# Tuning a nanobody against ribosomal silencing factor RsfS

The starting design was a 119-residue nanobody that sat across a patch of helix and strand on ribosomal silencing factor RsfS.

Target sequence: MTEMNKNSSQPVQNDTSAGKDKVRSTELARLAISALEDKKAEDVRVIDIEEVSVLADYFIIATGNNRTQVQAMADEVEMRLGKAGAAPRQIEGYQAANWILLDFGDVIIHLFDAQNRLFYDLERIWKDGTQIDPDAL

Starting nanobody: QVQLVESGGGLVQPGGSLRLSCAASGSTSGIVAMGWYRQAPGEQRESVASMNNRGDTLYADSVKGRFTISRDNAKNTVALQMNSLKPEDTAVYYCHAEVVNYHIRKIYWGQGTQVTVSS

Modelled complex:
């Protein structure tokens, strides 16, 4: 059943849906981290970007040693999040696999080979976000 | 919203040199890196050389010491000086520009320019 967009002009002042969205995005982030660890990803970083972006909650960055591993990391993340009901909005860079973007909306995942991880240094660009210990998420 | 125009390809003998050039226009303020990929027939497109806004470079192992990337950030142009060319360098060379915007990455590609190295 498809609902039409309601014509409401009022912003939600006490928006508890942000809490629901955060619970869901945290669940997806945990699944992504687990998938990456099972594929032996290195240097996994999790950044809470909710305070610096209205478009997403989590930014996850990880490193693979070669193109095949980076692609396998992406495949595993997509498979596990898919089983949890989340399809990616887009996947960029999969073929070259020096930098793959997986966009799940509130969870954004960047997978690099080691050279490109250092070259792009995305943590520096997003250093205003809150670093989260992947093991504590 | 980023347009890339390449030039400089052609036919050259092994050991020769070519210089490729690429200019970016349009919405260029978000460009974080520019560079070159190549694709030989039947192969996947592969990175050749890239430079970020800080001047750091990446080169494919197969071209290190032979190719030199340079950028003019004021003009949003990138060039690839290719020396000591080998038959395995034969490919279509694509300029690329990468734009990062919050959580979004976009890669823009030029039309490609053919480089052929044959005796």

All structures and effects described here came from computational prediction and evaluation of the interface, with nothing measured. Residues are numbered sequentially along each chain, without an antibody numbering scheme.

The nanobody's CDR1 and CDR2 gathered around the target's helical F119 and Y120, while CDR3 reached across target W99, I108 and W126. From the framework, Y37 and Q44 hydrogen-bonded to target N98 and R67, respectively. Every mutation below was made in the nanobody, on the current lead.

## 1. V100I

V100I was predicted to be harmless, with no gain either. The valine in CDR3 had rested against target W99. Isoleucine adds one carbon, but its placement was too uncertain to interpret. The starting design remained the current lead.

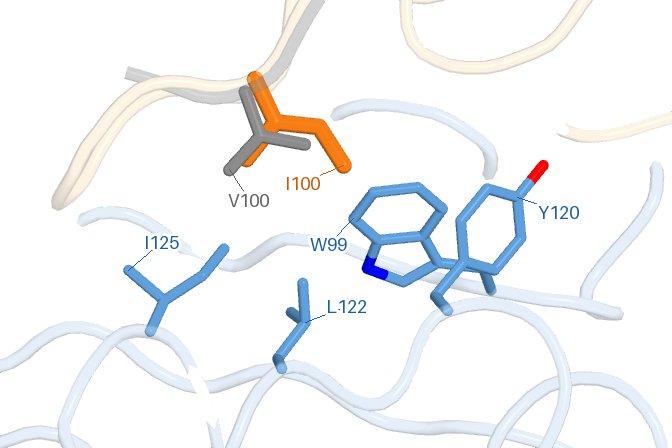
V100I is shown near target W99, Y120, L122 and I125, with the old side chain gray, the new one orange and target residues blue. Here and below, any dashes link polar atoms that lie close in one sampled model; the text follows the consensus of the predictions, so the two can differ.

## 2. T57S

Predicted affinity held steady with T57S. This CDR2 residue only grazed target F119, whether threonine or serine, so the lost methyl group probably had little to do. The mutation was not kept.

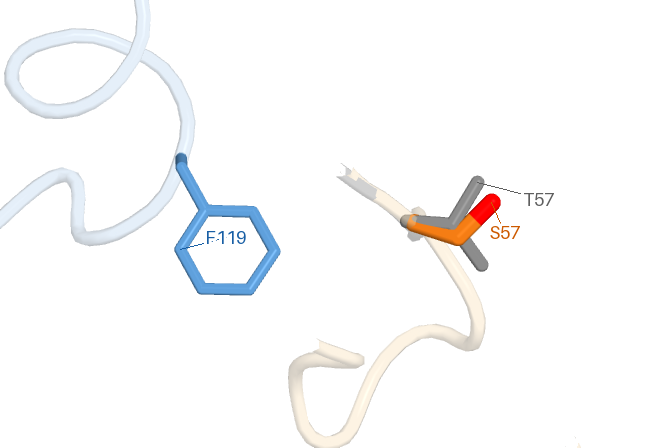
T57S is shown beside target F119.

## 3. I104T

I104T was predicted to boost binding and became the current lead. Both side chains at this CDR3 position made only glancing contact with target Q90 and L101. Threonine is smaller and more polar, but the contacts offered no explanation for the gain.

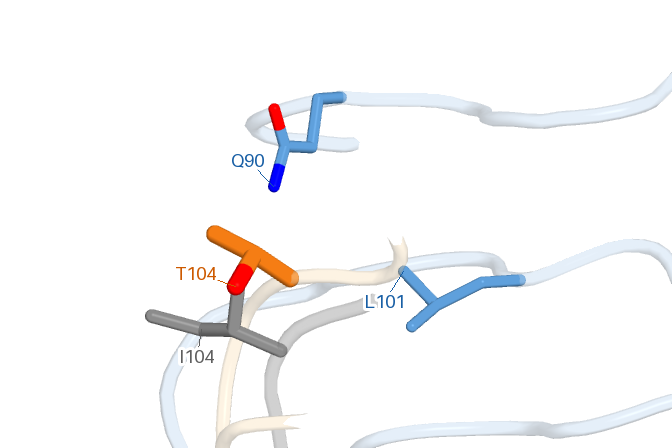
I104T is shown with target Q90 and L101.

## 4. V100F

With V100F, predicted affinity increased. Valine had leaned on target W99 alone, whereas phenylalanine also reached L101, H110, L122 and I125. The ring appeared to fill a largely hydrophobic hollow between the target's strands and helix, which the extra carbon of isoleucine had probably been too little to span.

Nearby, the nanobody's Y102 exchanged a contact with target S53 for one with I125, and its H103 left target L55. In CDR2, R54 came against target R124. F100 was carried forward.

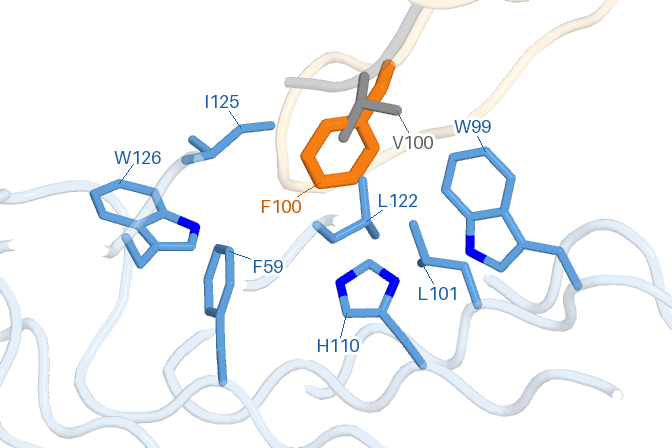
V100F is shown among target F59, W99, L101, H110, L122, I125 and W126.

## 5. Y102D + H103F + I107Q

The CDR3 variant Y102D + H103F + I107Q was predicted to bind more tightly. Y102 had lain against target L55, I125 and W126, while the aspartate made no lasting contact. H103 had hydrogen-bonded to target D103 and the L55 backbone and touched G105 and I108; phenylalanine settled against target S53 instead. I107 had been essentially out of contact, but glutamine offered an amide that hydrogen-bonded to target E92.

Elsewhere, the nanobody's Q44 gained a hydrogen bond to target Q95, and A33 met target Y120. Its R54 traded a salt bridge with target D121 for a hydrogen bond to the F119 backbone, and its E98 lost the hydrogen bond to target Y120. With so much changing together, no single mutation could take the credit. All three entered the current lead.

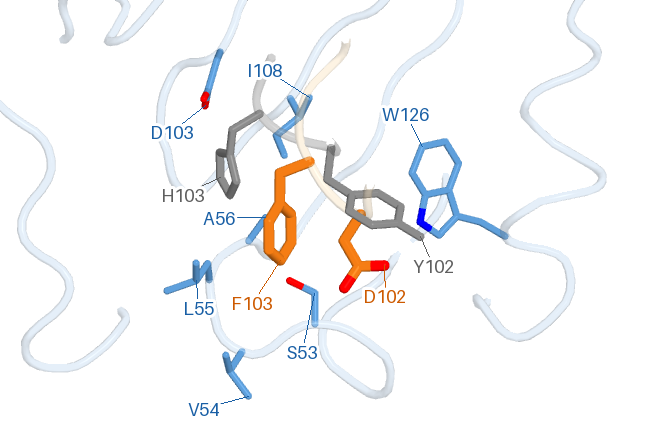
H103F and Y102D are shown near target S53, L55, D103, I108 and W126.

## 6. D102V

D102V was predicted to be harmful and was dropped. Valine gained a contact with target W126 that aspartate had lacked. However, the nanobody lost its hydrogen bonds from Q107 to target E92 and from Q44 to target Q95, along with the contact between F103 and target S53. Drawing this position toward W126 may have shifted CDR3 at the expense of more useful interactions.

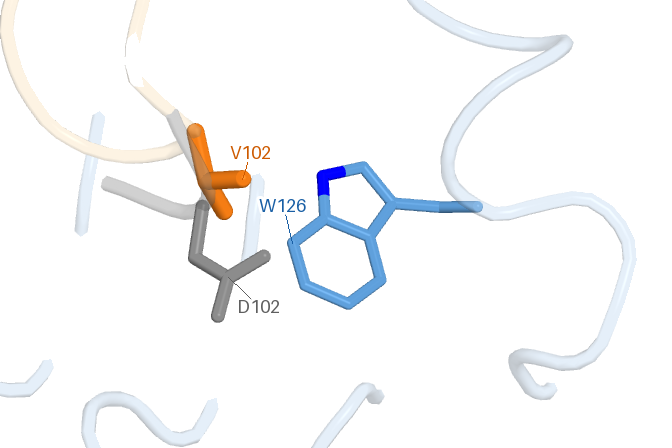
D102V is shown beside target W126.

## 7. A33P

Predicted affinity decreased with A33P. In CDR1, alanine had touched both target F119 and Y120; proline retained only F119, and the neighboring V32 also lost Y120. Proline restricts the backbone and removes its NH, which may have distorted this snug fit.

CDR3 contacts shifted as well. E98 regained its hydrogen bond to target Y120 but left W99, F103 left target S53, and F100 and D102 reached target Y120 and F59, respectively. The additions evidently did not compensate, and alanine stayed.

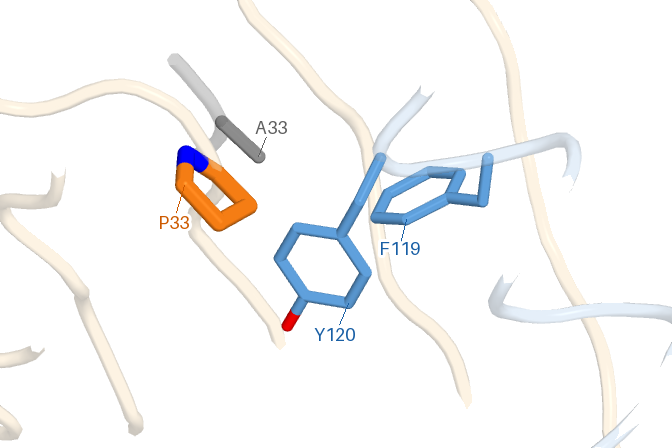
A33P is shown with target F119 and Y120.

## 8. T57D + E98D

Together, T57D + E98D were predicted to be helpful, giving a new current lead. Aspartate at CDR2 position 57 just brushed target F119, as threonine had. In CDR3, D98 kept the glutamate's contacts with target W99 and Y120 and added a hydrogen bond to Y120. The nanobody's Q107 also gained a backbone hydrogen bond to target E92.

The shorter acid may have held its carboxylate in a better position for the tyrosine. The contacts thus pointed toward E98D, but neither mutation was tested alone.

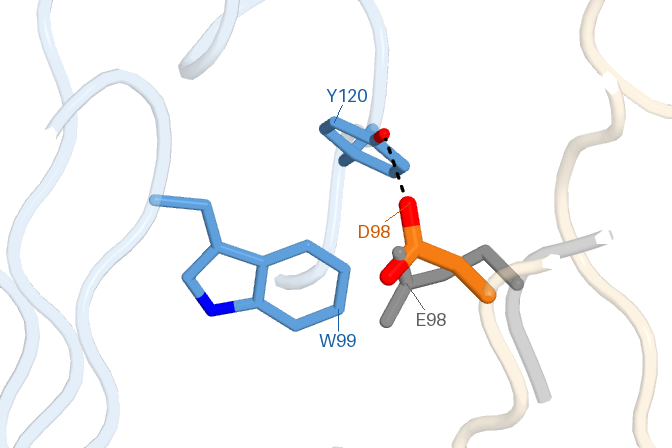
E98D is shown with target W99 and Y120.

## 9. F100D

F100D was predicted to diminish binding sharply. In the current lead, the ring nestled among target F59, W99, H110, L122 and I125. Aspartate gave all of that up for a contact and hydrogen bond with target W126. The nanobody's V32 also lost target Y120, and its F103 lost target F59. A short, charged side chain was probably a poor substitute in such greasy surroundings, and F100 was retained.

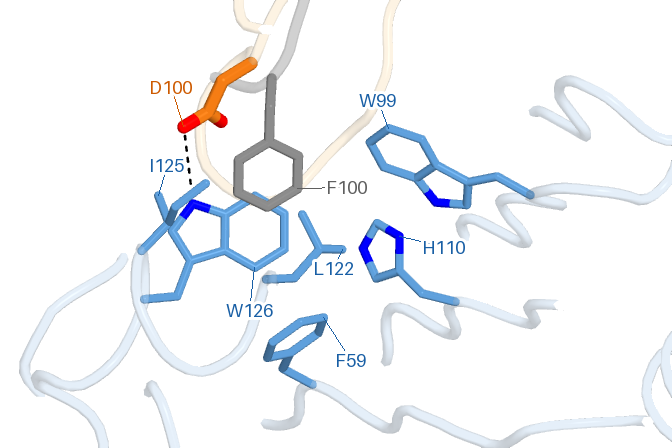
F100D is shown with target F59, W99, H110, L122, I125 and W126.

## 10. K106S

K106S left predicted affinity about where it was. The CDR3 lysine had only skimmed target E92, and serine made no consistent contact. Despite their opposite charges, the lysine and glutamate apparently contributed little as a pair. The current lead was unchanged.

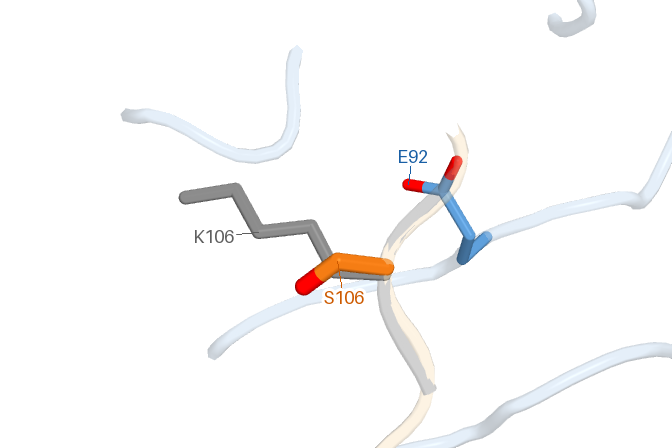
K106S is shown near target E92.

## 11. T104V

T104V was predicted to be neither helpful nor harmful. Threonine by now rested on target I108, while the similarly shaped valine lightly touched target Q90, L101, D103 and I108. The hydroxyl therefore seemed dispensable, suggesting that the earlier gain over isoleucine owed more to size than to polarity. Threonine stayed.

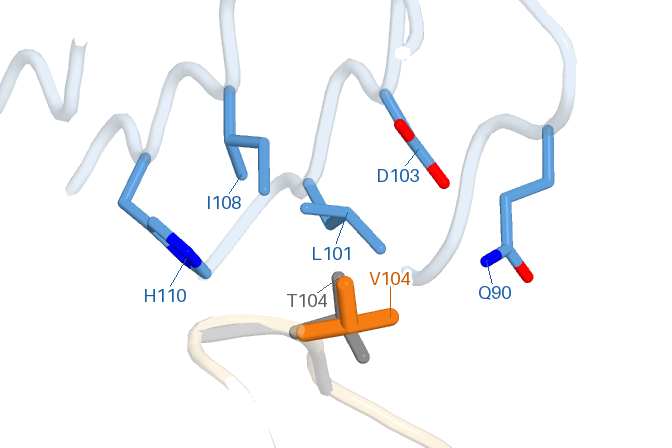
T104V is shown with target Q90, L101, D103, I108 and H110.

## 12. S50A

The S50A variant was predicted to bind about as tightly as the current lead and was not adopted. Serine and alanine at this CDR2 position both sat against target F119, so the contact did not appear to need a hydroxyl.

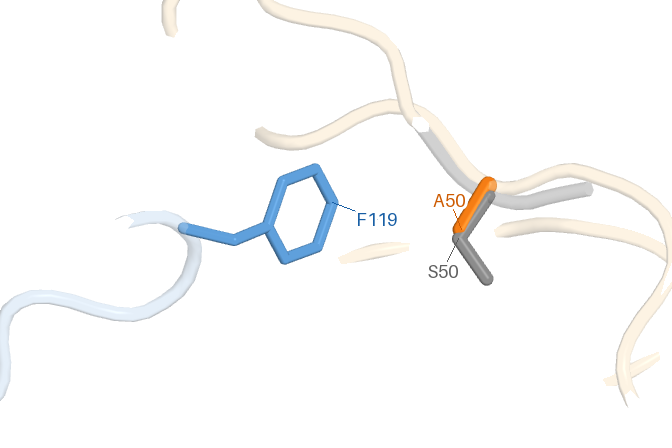
S50A is shown beside target F119.

## 13. R54E

Reversing a CDR2 charge with R54E had no clear effect on predicted affinity. Arginine had hydrogen-bonded to the backbone of target F119 but also lay near the positively charged target R124. Glutamate formed no persistent contact. Losing the bond may have offset relief from the repulsion, or neither may have mattered much. R54 remained.

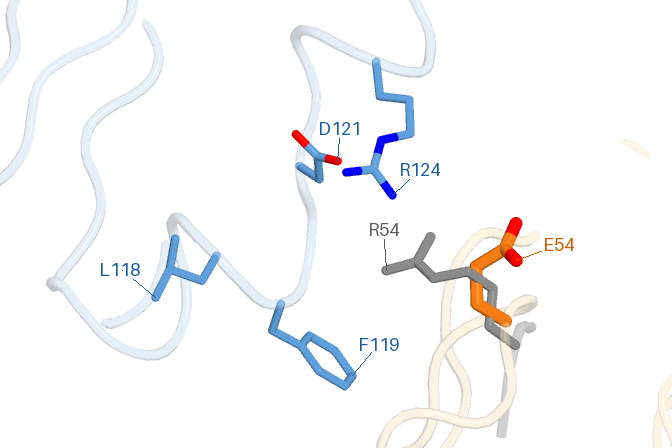
R54E is shown near target L118, F119, D121 and R124.

## 14. V32P

The V32P variant was predicted to bind more weakly. Valine in CDR1 had lain against target Y120, but proline fell out of contact, and the nanobody's F100 also lost target F59. As at position 33, proline seemed to disturb the fit around Y120, with effects reaching CDR3. It was discarded.

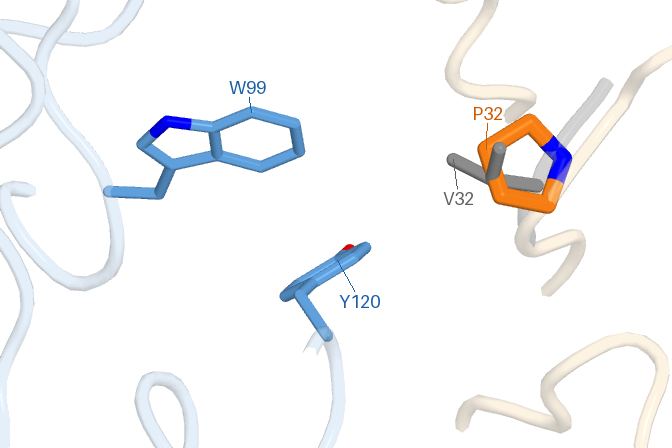
V32P is shown with target W99 and Y120.

## 15. Q107H

Predicted affinity decreased steeply with Q107H. Glutamine had lain along target E92 and hydrogen-bonded to it through both side chain and backbone. Histidine kept only a faint contact. Although it can also donate hydrogen bonds, its rigid ring probably could not match the reach and geometry of the flexible amide. Q107 was kept.

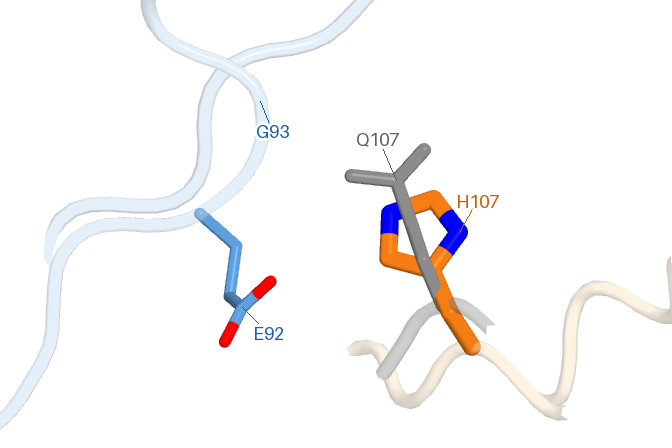
Q107H is shown with target E92 and G93.

## 16. S50T

S50T was predicted to be harmless but brought no advantage. Threonine preserved the serine's contact with target F119, which the nanobody's D56 now also touched while its A33 no longer did. Position 50 seemed to accept any of the small side chains tried, and serine stayed.

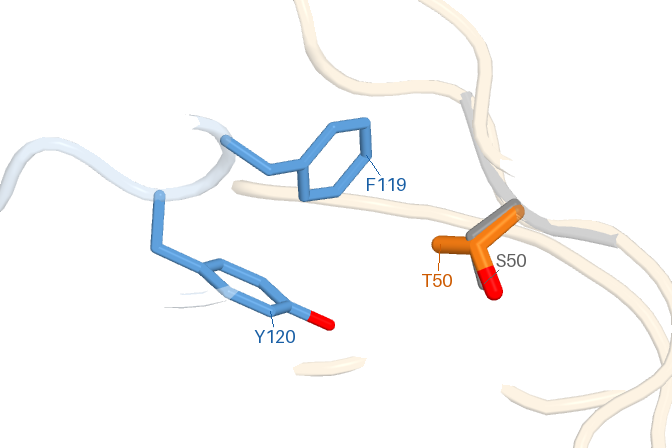
S50T is shown with target F119 and Y120.

## The best design and what RsfS wants

The best design was variant 8, which carried T57D + E98D + F100 and its CDR3 neighbors from the earlier leads. Its full set of mutations was T57D + E98D + V100F + Y102D + H103F + I104T + I107Q. It was predicted to bind far more tightly than the starting nanobody, with a confidently modelled interface.

Final nanobody: QVQLVESGGGLVQPGGSLRLSCAASGSTSGIVAMGWYRQAPGEQRESVASMNNRGDDLYADSVKGRFTISRDNAKNTVALQMNSLKPEDTAVYYCHADVFNDFTRKQYWGQGTQVTVSS

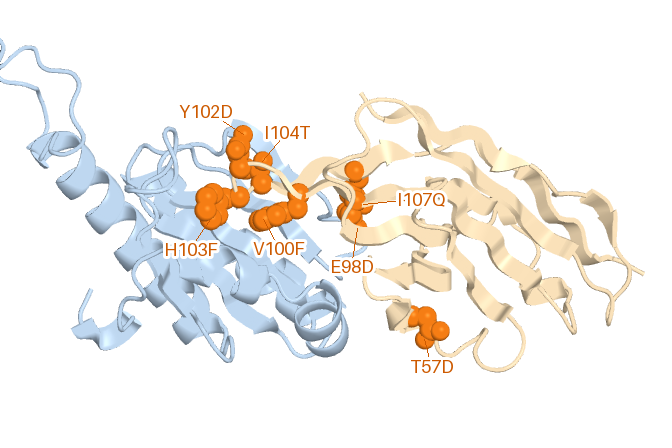
The whole final complex is shown with the target pale blue, the nanobody pale orange and side chains that differ from the start as orange spheres.

Above all, the predictions favored an aromatic ring at nanobody position 100, filling the hollow lined by target F59, W99, H110, L122 and I125, and a glutamine at 107 to hydrogen-bond with target E92. Around target F119 and Y120, they favored keeping the nanobody's compact V32 and A33, with a small residue at 50 and the hydrogen bond from N52 to the F119 backbone, although N52 was never varied.

The favored CDR3 also had a short acid at 98 bonding to target Y120 and a phenylalanine at 103 against target I49, V52, S53 and F59, though both arrived alongside other mutations. Position 104 did better with threonine than isoleucine and accepted valine too. Nanobody positions 54, 57 and 106 tolerated the changes tried.

The predictions argued against an acid at 100, histidine at 107, proline at 32 or 33, and valine in place of aspartate at 102. Reaching target W126 did not make up for losing the hydrophobic fit of F100 or the hydrogen bonding to target E92.